Substitutions in a minibinder against an NAD(P)-dependent oxidoreductase

The target is an NAD(P)-dependent oxidoreductase from Bacteroidota.

Target sequence: MPELENTIVIHRLYRGLDERDGAAAHVLALEKKMDSFQIFNVSAKSPFQPEDMTELKTNPKQIIFKYYPEAEMYFHQRIWVFPSYIDRVYVVDKAIQLLGYQPQHNFKQLIR

Starting binder sequence: SNLESAEFDDPDDNTTIIRARLKSGKEVTLTSRIDPSPDLPGNPAFSPAQRERFRRRLVGLLKKSPLPADPQDAVLIVNVQ

Structure prediction before any mutation:
């Protein structure tokens, strides 16, 4: 099984959330005047697009390198592994559009 | 800010209820639901240290926030690892 840090960094691509971004999202949900009760998904901002989903299910490494070629060396240096599949990506478009949610601590920030 | 108080209640391991009371007497409730990770061994929730940092930061931001006079309840589905 991958080390915890490896897993945390990978999850930031499709489901993870930094607590600082989480706190900001909760404040935005209170600040924004809305007409009705709402439910928001809150996670880091994924780079993946809908057309990537088929290949993500079988070869996520290649899609990750498409968006972040530097990830290859970063993981190699740490003896980290990539997942063999990603079958679900959290989408935060509603929070971005309705709350102005702007996650600051995404995968890119973690592999700098 | 128009915030009188903010209180946190954890009815279960994956749920935090945040009750913000305004100086007007109005109250708004956010429900923060943690979506557990099937991919991580053990508990995918915030660690105790992360939870404390989250709450501290949230309170600090709320004290500076211009909340509307009639805020709306919401649920946030949070995946934290």
């Amino acid at each position: 099984m991958p080390e915890l840090e490896n897993t945390i960094v990978i999850h930031r691509l499709y489901r993870g959330l930094d607590e600082r971004d989480g706190a900001a999202a909760h404040v935005l949900a209170l600040e924004k005047k809305m007409d009705s009760f709402q439910i928001f998904n809150v996670s880091a901002k994924s780079p993946f697009q809908p057309e990537d989903m088929t290949e993500l299910k079988t070869n996520p490494k290649q899609i990750i390198f498409k968006y972040y070629p530097e990830a290859e060396m970063y993981f190699h240096q740490r003896i980290w592994v990539f997942p063999s599949y990603i079958d679900r990506v959290y989408v935060v478009d509603k929070a971005i559009q309705l709350l102005g949610y702007q996650p600051q601590h995404n995968f890119k920030q973690l592999i700098r | 800010s128009n915030l009188e108080s903010a209180e946190f209640d954890d009815p279960d391991d994956n749920t935090t209820i945040i009750r913000a009371r305004l100086k007007s007497g109005k109250e708004v409730t956010l429900t923060s639901r943690i979506d557990p990770s099937p991919d991580l061994p053990g508990n995918p929730a915030f660690s105790p240290a992360q939870r404390e940092r989250f709450r501290r930061r949230l309170v600090g931001l709320l004290k500076k926030s211009p909340l509307p006079a009639d805020p709306q309840d919401a649920v946030l589905i949070v995946n934290v690892q």

All structures and binding effects described here are predicted by computation, and none has been measured.

The first candidate changes the binder's Gln72 to Asn, in a loop where the glutamine rests against target Ser36 and Phe37. The substitution is predicted to be neutral, so the starting design remains the current lead. The shorter amide gives up those contacts and hydrogen-bonds to the backbone of target Met34, while binder Asp70 gains a salt bridge to target Lys33. The gains and losses probably balance.

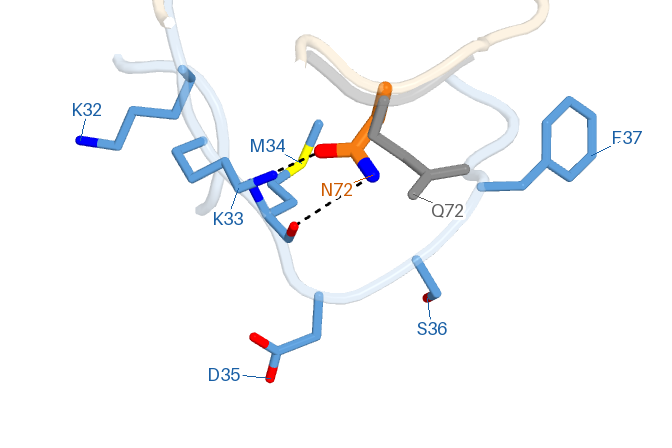
Gln72 to Asn beside target Met34, Ser36 and Phe37, with the old side chain gray, the new one orange and the target residues blue. Only one of the repeated predictions is pictured each time, with dashes for its possible hydrogen bonds; the text follows the consensus of the predictions, so the two can differ.

Ser65 to Ala alters a binder loop residue that touches target Glu31 and hydrogen-bonds to it. This is predicted to be beneficial, and the candidate becomes the current lead. Alanine keeps the contact without the hydrogen bond, and elsewhere binder Asp35 forms a salt bridge with target Arg15. The serine's bond may have been worth little, since both partners must shed water to make it.

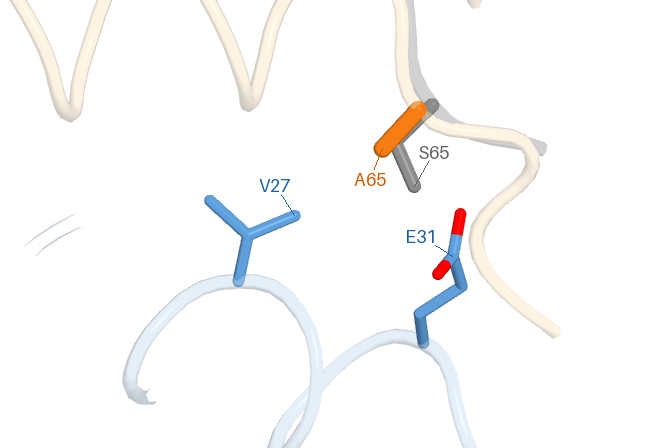
Ser65 to Ala, with target Val27 and Glu31.

The next candidate combines Gln50 to Leu with Ile77 to Thr. Gln50, in the binder's helix, hydrogen-bonds to target Glu19. Ile77, in its fourth strand, touches target Ile39 and Asn41 and pairs through its backbone with Phe40 and Val42. Together the substitutions are predicted to be beneficial, and both join Ala65 in the current lead. Leu50 lies against target Glu19, while Thr77 keeps the strand pairing and the Asn41 contact but lets go of Ile39. Leucine may suit the glutamate's aliphatic stem, and threonine preserves the beta branching that strands favor, but neither can be credited separately.

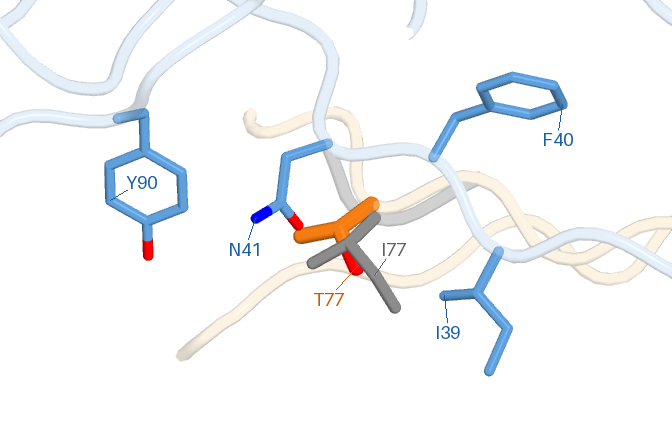
Ile77 to Thr, with target Ile39, Phe40, Asn41 and Tyr90.

Arg57 to Asp and Leu58 to Met both fall in the binder's helix. The arginine touches target Ala23 and the like-charged Arg20, and the leucine meets target Ala23 and His26. The predicted effect is neutral, and neither is kept. Asp57 loses the arginine's contacts and sits near target Glu19, so one repulsion seems to replace another. Met58 still reaches target His26.

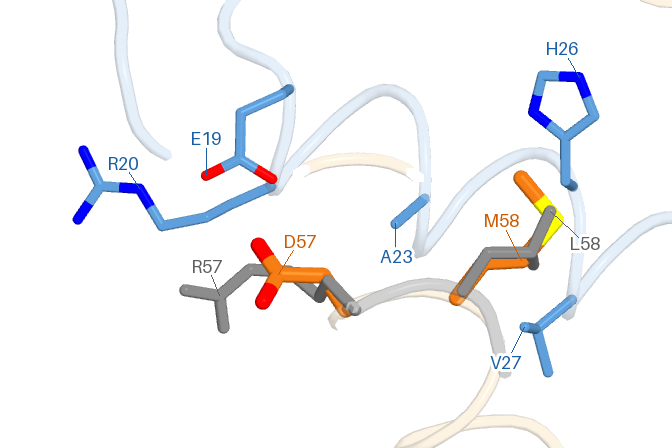
Arg57 to Asp and Leu58 to Met, with target Glu19, Arg20, Ala23 and His26.

Leu58 to Met returns, over target Ala23 and His26, this time with Arg53 to Met, at a helix position that leans on target Glu19 and forms a salt bridge with it. This pair is predicted to be strongly deleterious. Both methionines keep the packing, but the salt bridge from position 53 disappears, and binder Gln72 and Asp73 lose contact with target Phe37. Since Met58 is tolerated alongside Asp57, losing Arg53 is the likelier cause, even though binder Arg57 now pairs with Glu19.

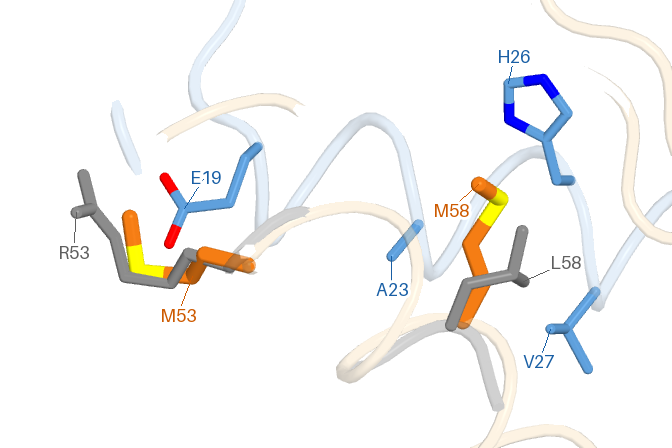
Arg53 to Met and Leu58 to Met, with target Glu19, Ala23 and His26.

Another candidate pairs Phe54 to Met with Ala65 to Asp. The phenylalanine extends from the binder's helix across target Glu19, Gly22, Ala23 and His26, and the alanine touches target Glu31. The prediction is strongly deleterious. Met54 no longer reaches Glu19, Asp65 puts a negative charge beside Glu31, and binder Asp35 and Pro36 lose their backbone hydrogen bonds to target Arg15. Charge repulsion and the loss of a broad, flat ring could each contribute.

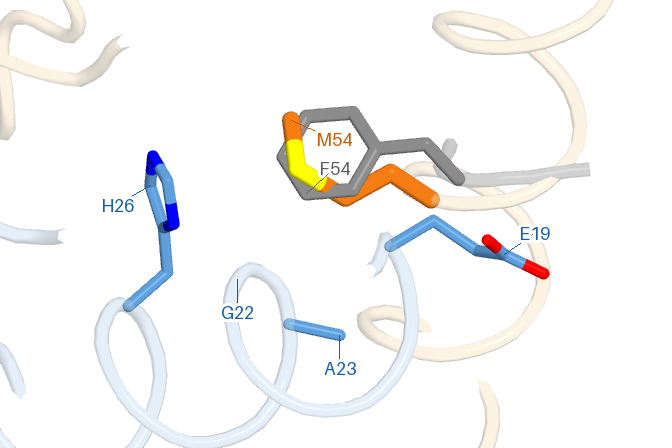
Phe54 to Met, with target Glu19, Gly22, Ala23 and His26.

Further along the binder's helix, Leu61 to Lys replaces a side chain touching target Ala23 and Val27. It is predicted to be neutral and is not carried forward. Lysine retains both contacts and adds target Ala24, probably because its methylenes stand in for leucine while its charge stays in solvent.

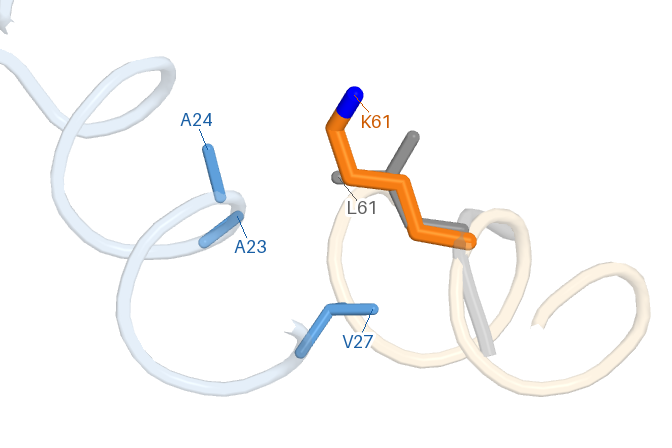
Leu61 to Lys, with target Ala23, Ala24 and Val27.

Asp35 to Leu comes together with Ala74 to Ile. The aspartate, in a binder loop, forms a salt bridge with target Arg88, a hydrogen bond to Tyr90 and a backbone hydrogen bond to Arg15. The alanine, in the fourth strand, only grazes target Phe37, Gln38 and Phe40. The combination is predicted to be strongly deleterious. Leu35 keeps the backbone bond and touches Tyr90 but cannot make the polar side-chain interactions. Ile74 reaches target His26, Ala29 and Leu30, while binder Leu30 and Ser32 lose packing on that same patch. Either the missing carboxylate or crowding by isoleucine could be responsible.

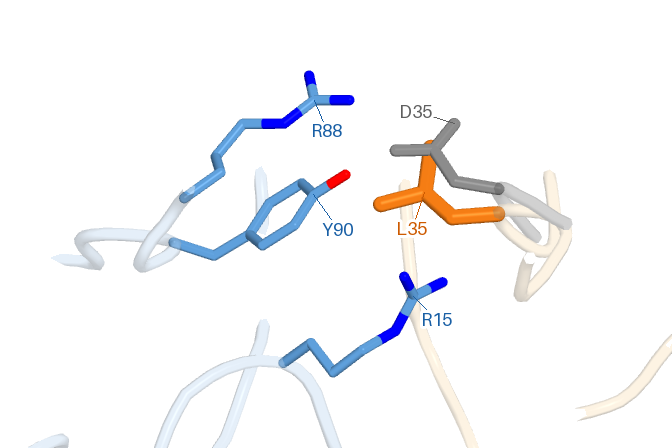
Asp35 to Leu, with target Arg15, Arg88 and Tyr90.

Leu58 to Glu, made alone, revisits the helix position over target Ala23 and His26. Its predicted effect is strongly deleterious. Glutamate touches the same residues, but the binder shifts on the target, losing the hydrogen bonds from its Pro36 to target Arg15 and from its Asp39 to target His11 and Tyr14. A carboxylate is probably costly to bury at a site that accommodates leucine and, in one combination, methionine.

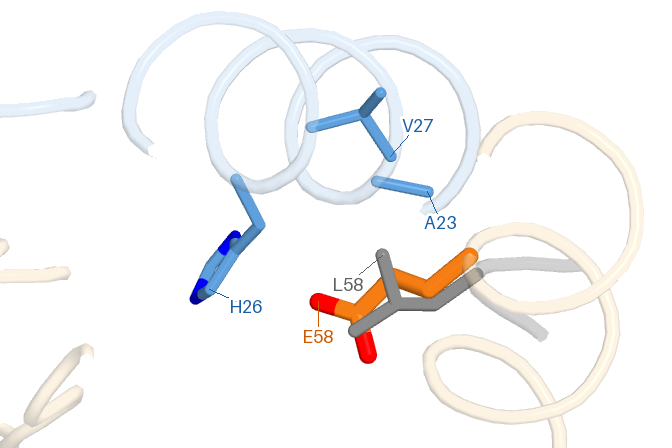
Leu58 to Glu, with target Ala23, His26 and Val27.

Phe54 to Trp enlarges the binder ring covering target Glu19, Gly22, Ala23 and His26, and the accompanying Asp73 to Asn changes a loop residue lying against target Phe37. This candidate is predicted to be strongly deleterious. Tryptophan loses the Gly22 contact, and Asn73 only brushes the target. Phenylalanine may fit the shallow surface above the glycine better than either indole or a flexible methionine, although neither replacement is tested alone.

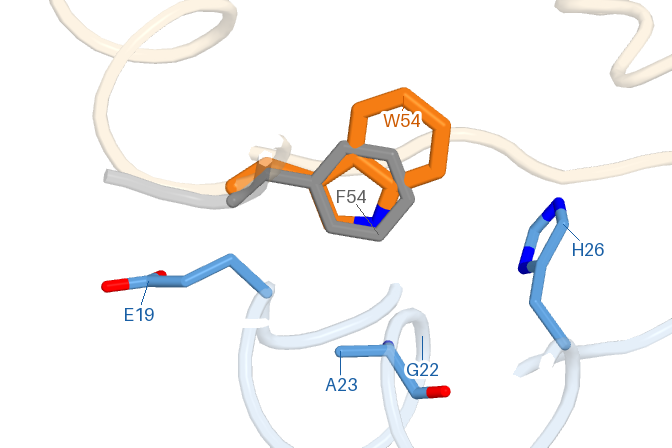
Phe54 to Trp, with target Glu19, Gly22, Ala23 and His26.

Asp73 to Tyr puts an aromatic ring at that same loop position next to target Phe37. The result is predicted to be neutral, leaving the current lead in place. Tyrosine makes only glancing contact with target Ser36, Phe37 and Gln38, which suggests that position 73 contributes little and points toward Trp54 as the trouble in the preceding pair.

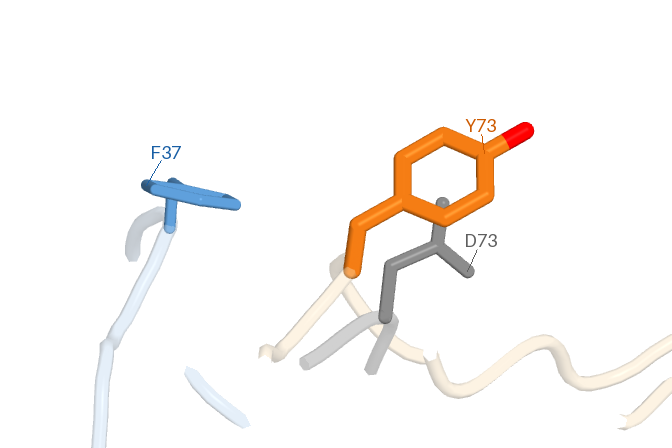
Asp73 to Tyr, with target Phe37.

Ser32 to Ile is combined with Ala65 to Trp. The serine, in the binder's third strand, touches and hydrogen-bonds to target His26, while the alanine sits against target Glu31. A strongly deleterious effect is predicted. Ile32 keeps the contact but loses the bond. Trp65 spreads over target Val27, Leu28 and Glu31 and hydrogen-bonds to the glutamate, yet binder Asp35 and Pro36 lose their backbone bonds to target Arg15. The added bulk may disturb how the binder sits, or the bond to His26 may matter in itself.

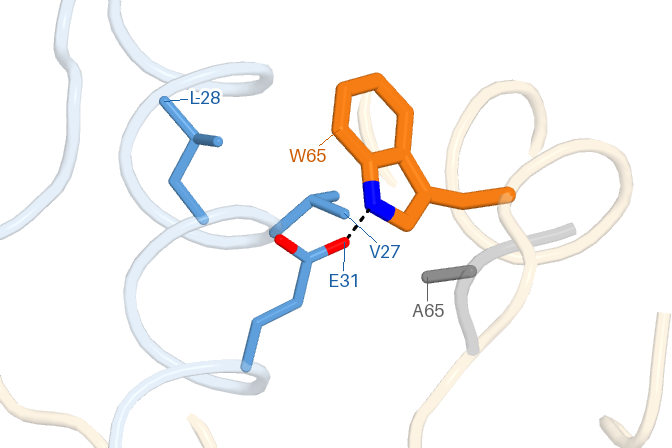
Ala65 to Trp, with target Val27, Leu28 and Glu31.

Ile18 to Leu, at a second-strand position that scarcely reaches target His26, is tried with Gln72 to Asn, where the glutamine now touches target Met34, Ser36 and Phe37. The pair is predicted to be deleterious. Leu18 has no consistent target contact, Asn72 merely skims the surface, and binder Ser32 loses its packing against His26. Asn72 is neutral in the starting design, so Leu18 may be unsettling the binder's sheet, but the changed background leaves that uncertain.

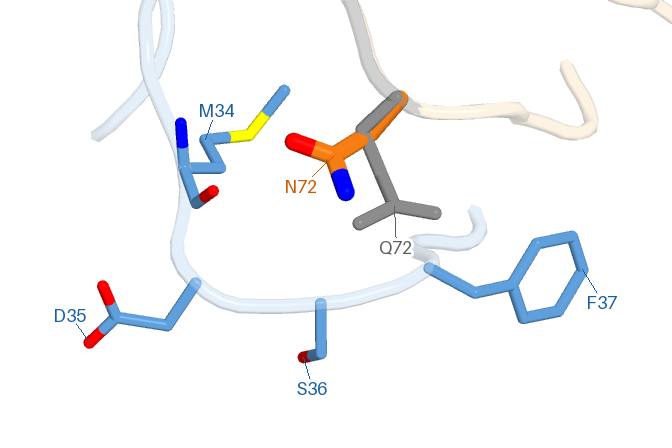
Gln72 to Asn, with target Met34, Asp35, Ser36 and Phe37.

Leu40 to Met changes a binder loop residue resting on target Thr7 and His11. The prediction is neutral, and leucine stays. Methionine holds both contacts and extends to target Leu4, but the extra reach apparently adds little.

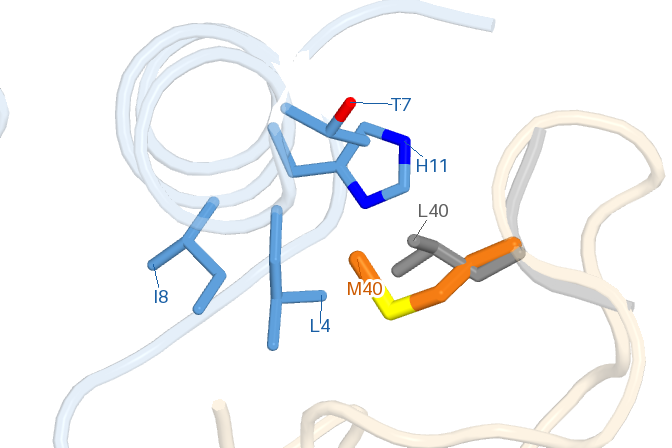
Leu40 to Met, with target Leu4, Thr7, Ile8 and His11.

Val75 to Lys falls in the binder's fourth strand, where valine touches target Phe37 and Ile39 and makes backbone hydrogen bonds with Gln38 and Phe40. It is predicted to be neutral and is not adopted. Lysine preserves all of these interactions, presumably because the pairing needs only the backbone and its long stem supplies the packing.

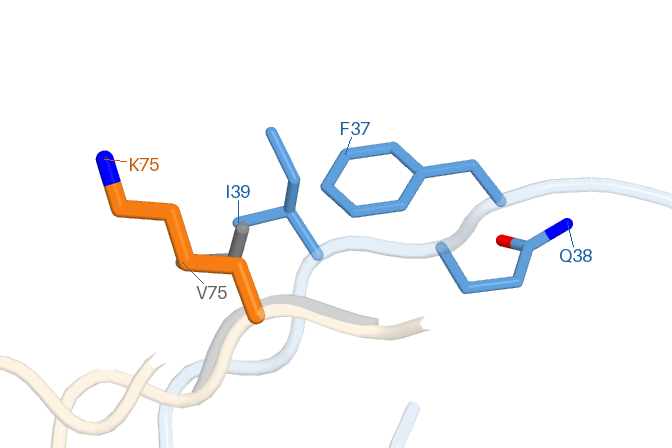
Val75 to Lys, with target Phe37, Gln38 and Ile39.

Ser37 to Arg and Ala65 to Pro both alter binder loops, where the serine lightly touches target His11 and Arg15 and the alanine meets target Glu31. Together they are predicted to be strongly deleterious. Arg37 gains a salt bridge to target Asp87 but presses against the like-charged Arg15, and Pro65 makes no lasting contact. Binder Pro36, Asp39 and Leu40 also lose interactions. Repulsion at position 37 and a constrained backbone at position 65 are both plausible causes.

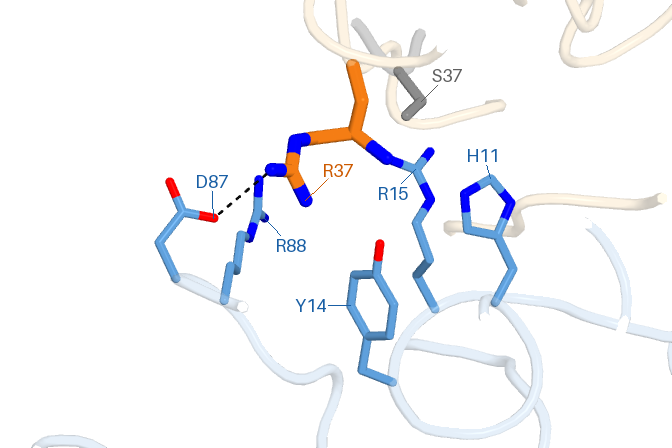
Ser37 to Arg, with target His11, Arg15 and Asp87.

The best design overall carries Gln50 to Leu, Ser65 to Ala and Ile77 to Thr. Relative to the start, this set is predicted to be strongly beneficial, and the interface is modelled with confidence.

Final binder sequence: SNLESAEFDDPDDNTTIIRARLKSGKEVTLTSRIDPSPDLPGNPAFSPALRERFRRRLVGLLKKAPLPADPQDAVLTVNVQ

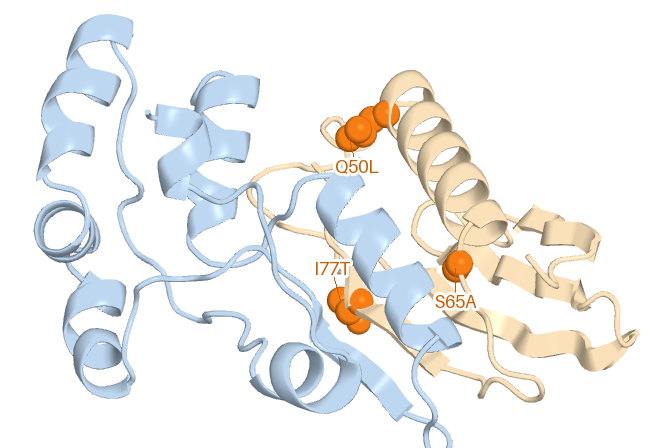
The whole final complex, with the target pale blue, the binder pale orange and the side chains that differ from the start as orange spheres.

Against this target, the predictions favor a binder that lays a largely nonpolar face on the target helix from Glu19 to Glu31 and pairs a strand with target Gln38 through Val42. On the binder's helix, that means phenylalanine at 54, a nonpolar residue such as leucine at 58, and probably arginine at 53 to pair with target Glu19. Binder Leu50 and Thr77 are favored as a pair, and alanine is the preferred residue at 65. The binder's polar contacts also appear worth preserving: Ser32 with target His26, Asp35 with target Arg88 and Tyr90, and the neighboring loop backbone with target Arg15. Binder positions 40, 61, 73 and 75 accept the alternatives tried, without predicted gain.

The clearest thing to avoid is glutamate at binder position 58. On the less certain evidence of paired substitutions, the predictions also disfavor acidic or bulky residues or proline at 65, methionine or tryptophan at 54, arginine at 37, and hydrophobic replacements for Ser32, Asp35 or Arg53.